# Mutating an antibody Fv against Kbp

The target was the potassium binding protein Kbp from Pseudomonadota.

Target sequence: MGLFNFVKEAGEKLWDAVHGSDDQSKKLQEHINKLGLPGAENVNVKVEDGKAVVTGEGLSQELKEKILIAAGNVAGITAVDDQIKTTQSEPEARFYQVKKGDTLSAISKEMYGDANQYNKIFEANKPMLTSVDKIYPGQTLRIPQ

Starting Fv, with VH and VL each numbered sequentially: VH: QVQLQESGPGLVKPSETLSLTCTVSGFSISDYNWHWVRQAPGKGLEWLGVIDYRGIPYYNTPFTSRLTISVDTSKNQFSLKLSSVTAADTAVYYCARLPDMTFDHWGQGTLVTVSS VL: EIVLTQSPDFQSVTPKEKVTITCRASQSISNFLHWYQQKPDQSPKLLIKHASTLASGIPSRFSGSGSGTDFTLTINSLEAEDAATYYCQQSLGYPFTFGQGTKLEIK

Backbone model:
């Protein structure tokens, strides 16, 4: 899947500017581990100059995509390099960058032509999303087919 | 049980800053997005803006230059400041919670009068 | 900005009759339209959510219908306590907007 771009200023604040790349990598790894995603325990992350390099094997496409957006939705991360090997061919989700003034229903209308599919988006972004109301500008969301 | 209570001065002089606080009980302020709505005497409801659970505000277009919404998580409160007020800003001000895209909890409302 | 236009602005009605209030959106908002009741000197109270779902504790004489741009609030047998102002509100996206209100009075 290659290189994904993320909004530097948006996302979870895990470190400040004085932390070195080893500290950033450790904190990002802890962040991923705290999600409690089954199978994510075999994923490794490294941060170098605002780029998160994510490696792992034996993941489903969905799990990979959740890990990628969880890593990229961190303040200071501008790119995620996807080096995860998945086990089977599975449909890829679309990705959407939340804009100022968006709601999940408005995003659902734009991406599906049907605002009532917003719960589908919510479920596709669990556990990073805890409520249908909790999104923010610059956040990247999975939009499942 | 969730309760919202507005507090602040009921009288503000023209050109000064209107300042209100909403105290939230029953939930952590970090769990929801919090809204301000006002109603001029005899008029309809007007949405002013929101502060999201991360502390980032979004303001209705007419208010972007004058409105500040902020949060104090240690006191479980969020606040409104409206600068350079005129008589047109006389209204009842409501704080409100909006889970699942509906305003299900409202404060009692507080009348703020802008007068010399 | 999504503009909501209510009709009528004012209605004087006889108890036990059926009352219908409409709300028209300037663009499709699917079912993200909600109804509120506001009695004098009180905060708004949620009546109907998502066009047709009755909020908790609201009497069954209230109902809502519609989707897209045209929505209706119905009171099937008006009671004296229903004298109030009614507002529609859309939650499809920011800025959230309200209709101008419909005031109901009892004859």

All structures and binding outcomes described here came from computational prediction, and none was measured.

## Step 1: VH 30 and VL 92

Together, VH p.Ser30Met and VL p.Leu92Val were predicted to impair binding, so the starting design remained the baseline. VH Ser30 had only grazed target Lys134, whereas VL Leu92 had rested against target Ser105 and Ala106 and hydrogen-bonded through its backbone to Thr103 and Ser105. The mutant could not be placed reliably, and neither mutation could be blamed alone.

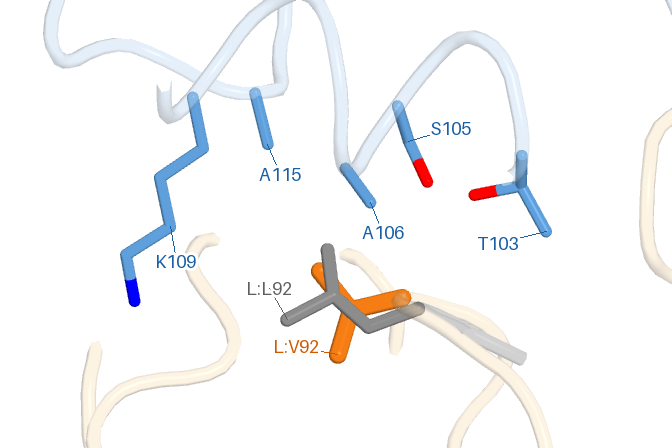
VL p.Leu92Val, with the old side chain in gray, the new in orange, and target residues including Thr103, Ser105 and Ala106 in blue. The close-ups each come from a single predicted structure, whose polar contacts are dashed; the description keeps to bonds found in a majority of the models.

## Step 2: VH 52

VH p.Asp52Asn was expected to enhance affinity greatly and entered the baseline. The aspartate had lightly touched target Ile135 and Tyr136, and the asparagine also brushed Pro137. Such faint contacts hardly explained the gain. Possibly a neutral amide was easier to shield from water beside this loop than a charged carboxylate.

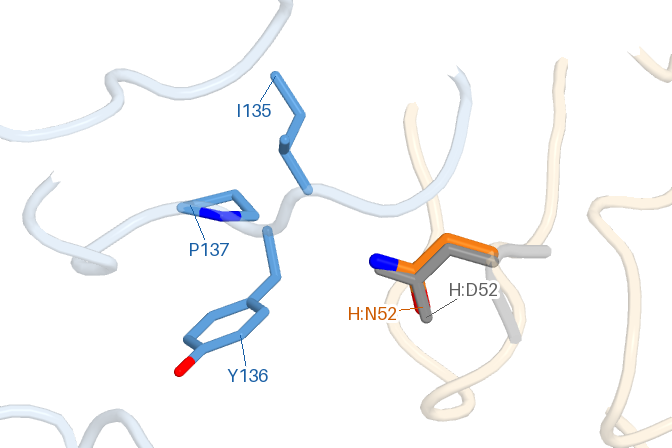
VH p.Asp52Asn beside target Ile135, Tyr136 and Pro137.

## Step 3: VL 32 and VL 93

Combining VL p.Phe32Trp with VL p.Gly93His gave a large predicted loss, and both were dropped. Phe32 had lain against target Ser105, Ala115, Asn116 and Tyr118; the bulkier tryptophan kept only Ser105 and Tyr118. Histidine traded glycine's faint contact with target Thr103 for packing against Ala106. Either enlargement might have disturbed the fit.

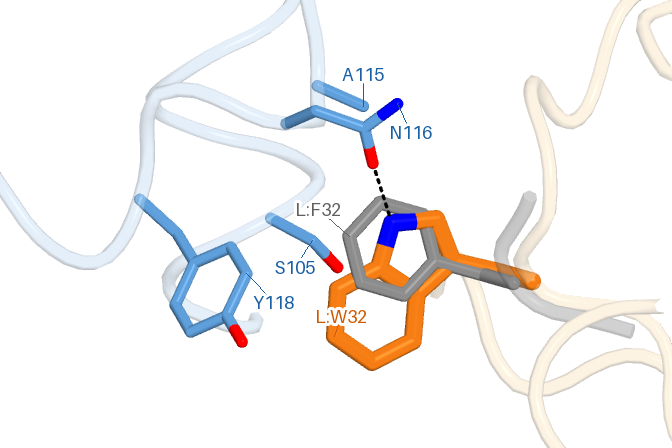
VL p.Phe32Trp with target Ser105, Ala115, Asn116 and Tyr118.

## Step 4: VL 93

VL p.Gly93Gln was expected to reduce affinity and was not kept. Glutamine skimmed target Thr103, as glycine had, and added only a light touch on Ala106. Glycine's small size or backbone freedom may have suited this part of CDR-L3, which would also fit the histidine result.

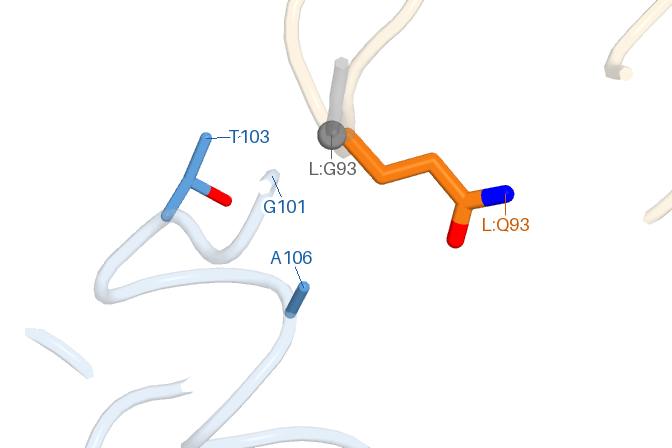
VL p.Gly93Gln near target Gly101, Thr103 and Ala106.

## Step 5: VL 94

VL p.Tyr94Thr was predicted to be harmless but no advance, so tyrosine stayed. Both residues sat against target Gly101, and threonine also hydrogen-bonded to its backbone. Elsewhere, VL Phe96 gained contact with target Thr103, and a close approach of like charges between VH Asp100 and target Asp133 disappeared. These seemingly favorable shifts brought no net predicted benefit.

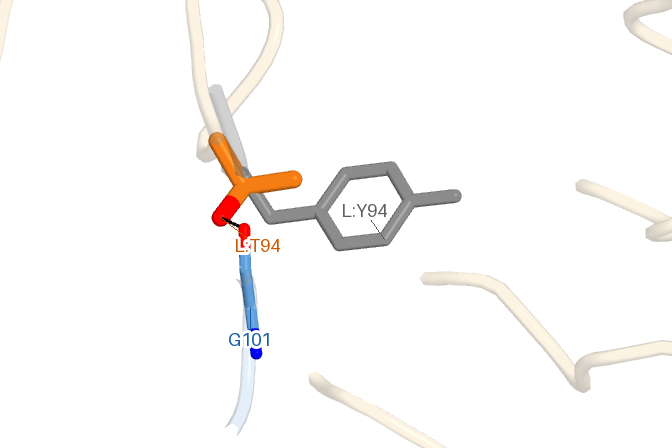
VL p.Tyr94Thr beside target Gly101.

## Step 6: VL 92

With VL p.Leu92Ser, the Fv was expected to be a much weaker binder, and the baseline held. Serine preserved the backbone hydrogen bonds to target Ser105 and Ala106 but lost the one to Thr103, along with leucine's packing against Ser105. The hydrophobic side chain probably helped seat CDR-L3 against this target helix.

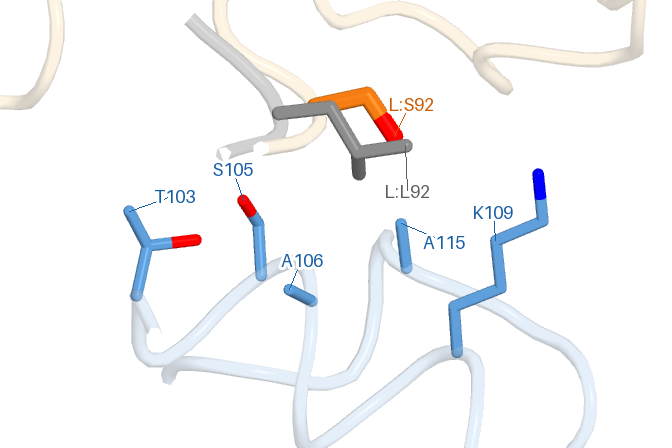
VL p.Leu92Ser with target Thr103, Ser105 and Ala106.

## Step 7: VH 53 and VL 32

The pair VH p.Tyr53Val and VL p.Phe32Met was predicted to be very harmful and was discarded. It removed aromatic rings from separate patches: VH Tyr53 had leaned on target Lys134 and Ile135, and VL Phe32 on Ser105, Ala115, Asn116 and Tyr118. No dependable model of the complex emerged, and the two effects could not be separated.

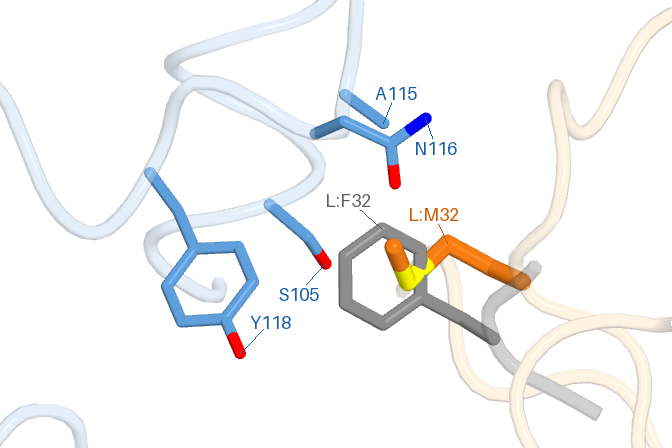
VL p.Phe32Met among target Ser105, Ala115, Asn116 and Tyr118.

## Step 8: VH 53 and VL 28

VH p.Tyr53Gln with VL p.Ser28Tyr was expected to reduce affinity sharply, leaving the baseline unchanged. Beforehand, VH Tyr53 had covered target Lys134 and Ile135, and the backbone of VL Ser28 had hydrogen-bonded to target Lys109. The mutant's placement was uncertain. Losing the ring at VH 53 was a plausible cause, though added bulk at VL 28 could have contributed.

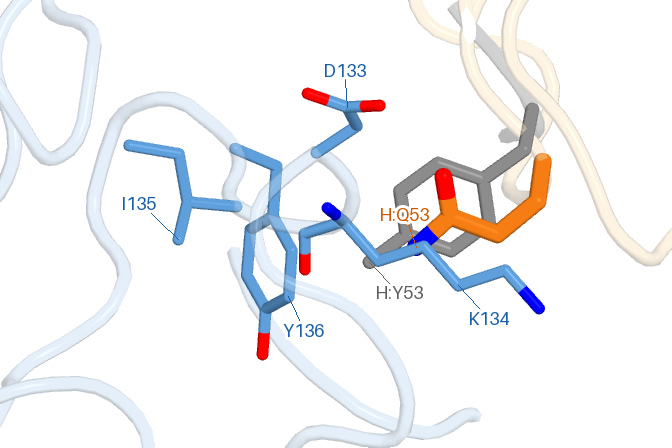
VH p.Tyr53Gln beside target Asp133, Lys134, Ile135 and Tyr136.

## Step 9: VL 50

VL p.His50Ser was predicted to be neutral and was not carried forward. Histidine had made only glancing contact with target Tyr118, and serine made no lasting contact at all. In this baseline there was apparently little to lose.

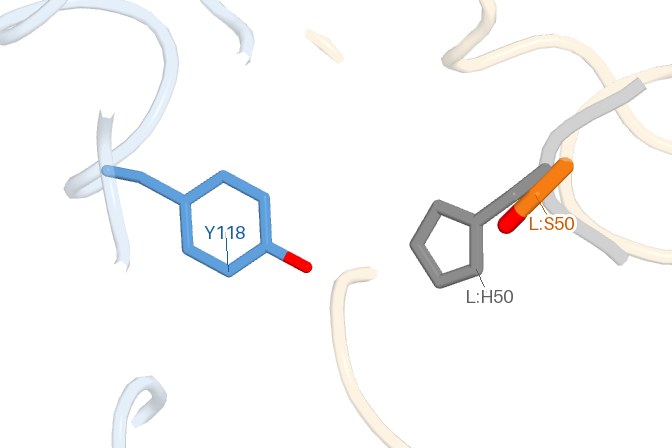
VL p.His50Ser near target Tyr118.

## Step 10: VH 58 and VL 92

VH p.Tyr58Trp plus VL p.Leu92Val was predicted to impair binding severely, and neither was retained. Tryptophan met target Lys100 and Gly101 as tyrosine had. Valine kept leucine's backbone hydrogen bonds but lost its packing against target Ser105. A new hydrogen bond from VL Gln27 to target Lys109 and new contact between VL Tyr94 and target Thr103 did not compensate. The lost packing echoed step 6, although tryptophan may have shared the blame.

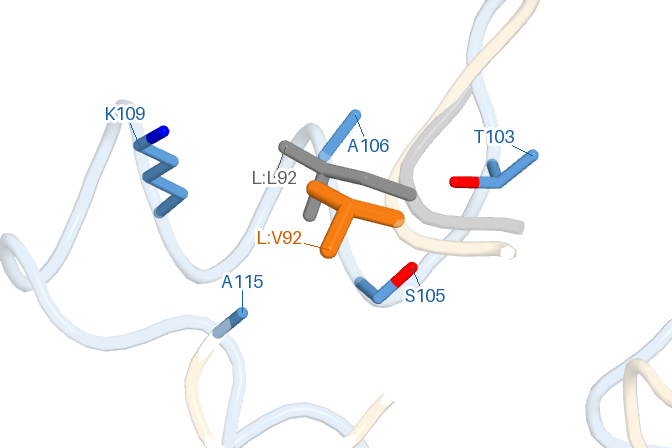
VL p.Leu92Val with target Thr103, Ser105, Ala106 and Lys109.

## Step 11: VL 32

VL p.Phe32Ile brought a predicted gain and joined the baseline. Isoleucine kept phenylalanine's contacts with target Ser105, Ala115 and Tyr118 while giving up Asn116. Nearby, VL Ser30 now rested against target Ala115 and hydrogen-bonded to its backbone. A compact, branched hydrophobic side chain may have let CDR-L1 settle closer.

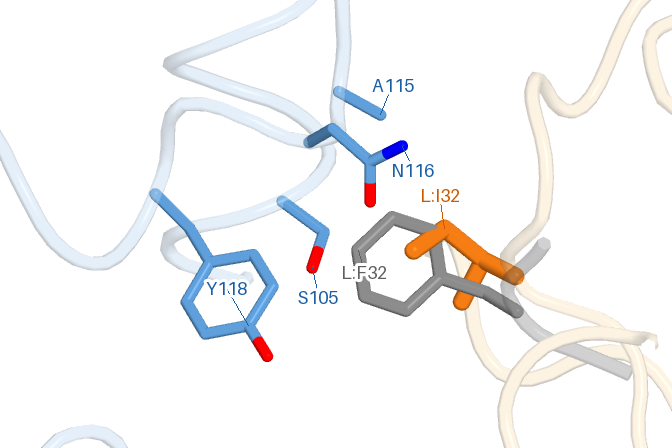
VL p.Phe32Ile among target Ser105, Ala115, Asn116 and Tyr118.

## Step 12: VH 58

VH p.Tyr58Phe was expected to leave affinity about the same, so the baseline kept tyrosine. Both rings lay against target Lys100 and Gly101, suggesting that the hydroxyl contributed little.

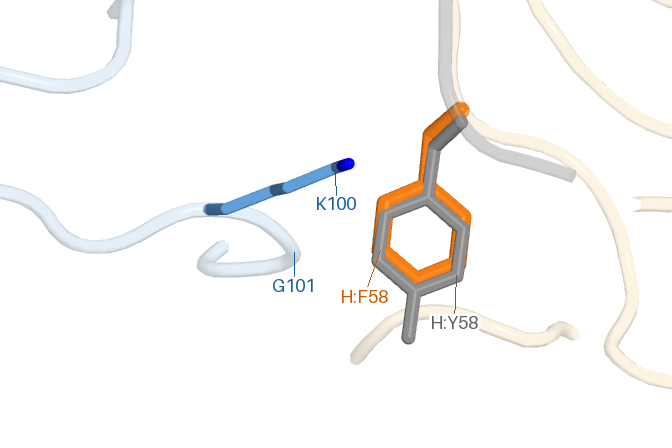
VH p.Tyr58Phe beside target Lys100 and Gly101.

## Step 13: VH 53

VH p.Tyr53Ile produced a large predicted loss and was set aside. Tyrosine had pressed against target Lys134 and Ile135 and hydrogen-bonded to the Lys134 backbone; with isoleucine, no reliable binding arrangement was found. Unlike steps 7 and 8, this step isolated the position, and it suggested that hydrophobicity alone was insufficient there.

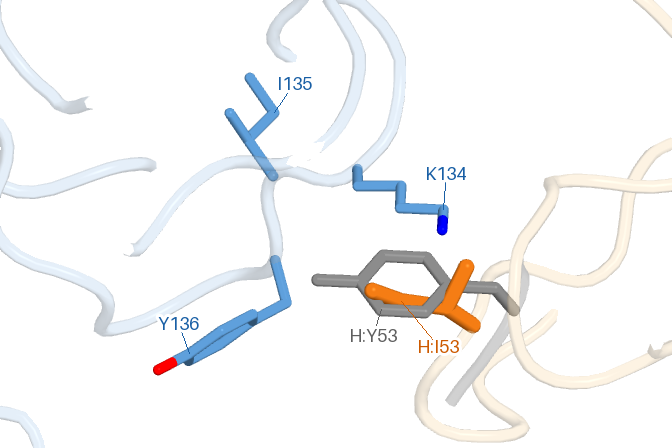
VH p.Tyr53Ile near target Lys134, Ile135 and Tyr136.

## Step 14: VH 53 and VL 31

Carrying VH p.Tyr53Phe and VL p.Asn31Ser, the Fv was expected to be a stronger binder and became the baseline. Phenylalanine lost the hydrogen bond to target Lys134 but still lay against Lys134 and Ile135, implying that the flat ring mattered more than the hydroxyl. Serine, like asparagine, hydrogen-bonded to target Asn116, and it exchanged packing there for a hydrogen bond through its own backbone. Neither mutation could be credited separately.

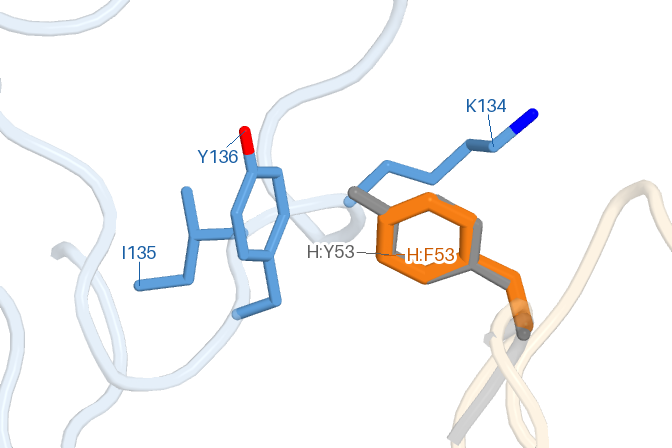
VH p.Tyr53Phe with target Lys134, Ile135 and Tyr136.

## Step 15: VL 92

VL p.Leu92Trp was predicted to be very harmful, and leucine stayed. Leucine had fitted against target Ser105 and Lys109, with backbone hydrogen bonds to Thr103, Ser105 and Ala106. The mutant could not be positioned with confidence, perhaps because the indole was too large for this space.

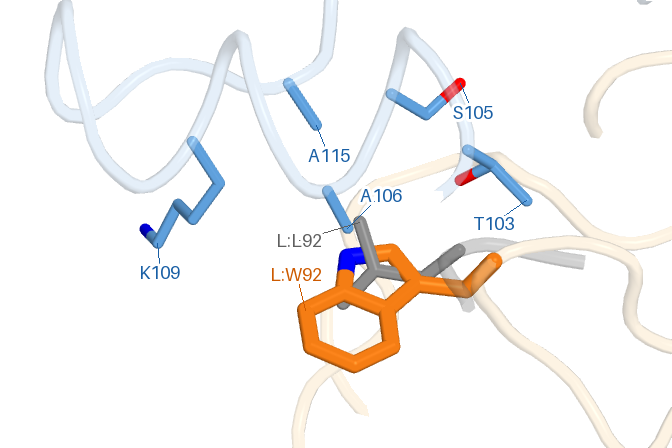
VL p.Leu92Trp beside target Thr103, Ser105, Ala106 and Lys109.

## The resulting design and the target's preferences

The best design was the baseline from step 14, carrying VH p.Asp52Asn, VH p.Tyr53Phe, VL p.Asn31Ser and VL p.Phe32Ile. Its interface was modelled with confidence, and it was expected to be a much stronger binder than the starting Fv.

Final sequence: VH: QVQLQESGPGLVKPSETLSLTCTVSGFSISDYNWHWVRQAPGKGLEWLGVINFRGIPYYNTPFTSRLTISVDTSKNQFSLKLSSVTAADTAVYYCARLPDMTFDHWGQGTLVTVSS VL: EIVLTQSPDFQSVTPKEKVTITCRASQSISSILHWYQQKPDQSPKLLIKHASTLASGIPSRFSGSGSGTDFTLTINSLEAEDAATYYCQQSLGYPFTFGQGTKLEIK

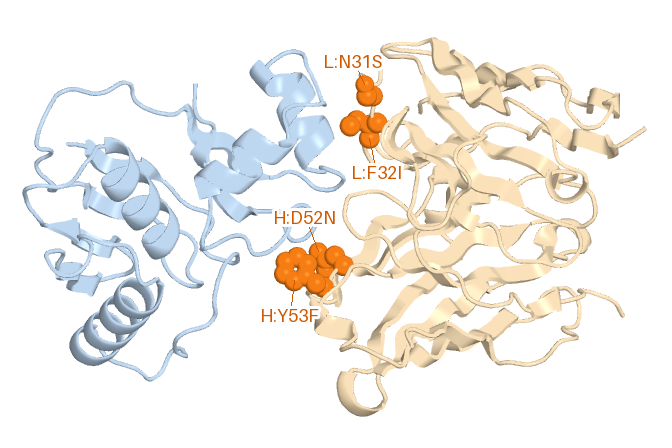
The whole final complex, with the target in pale blue, the binder in pale orange and side chains that differ from the start as orange spheres.

Along the target loop from Val132 to Pro137, the predictions favored neutral asparagine over aspartate at VH 52 and an aromatic ring at VH 53. VH Asn33, Asp100 and Met101 hydrogen-bonded to target Asp133, and VH Arg54 formed a salt bridge with target Glu12, but these positions were never varied.

Around target Ser105 and Tyr118, the predictions favored leucine at VL 92, glycine at VL 93 and isoleucine at VL 32, with a small polar residue at VL 31 bonding to target Asn116. They tolerated phenylalanine at VH 58, threonine at VL 94 and serine at VL 50, although VL His50 hydrogen-bonded to target Tyr118 in the final design and might matter more there.

The predictions argued against non-aromatic residues at VH 53, smaller or bulkier replacements for VL Leu92, and larger side chains at VL 93. Tryptophan at VH 58, tyrosine at VL 28, and tryptophan or methionine at VL 32 appeared only in unfavorable pairs, so the case for avoiding them was less certain.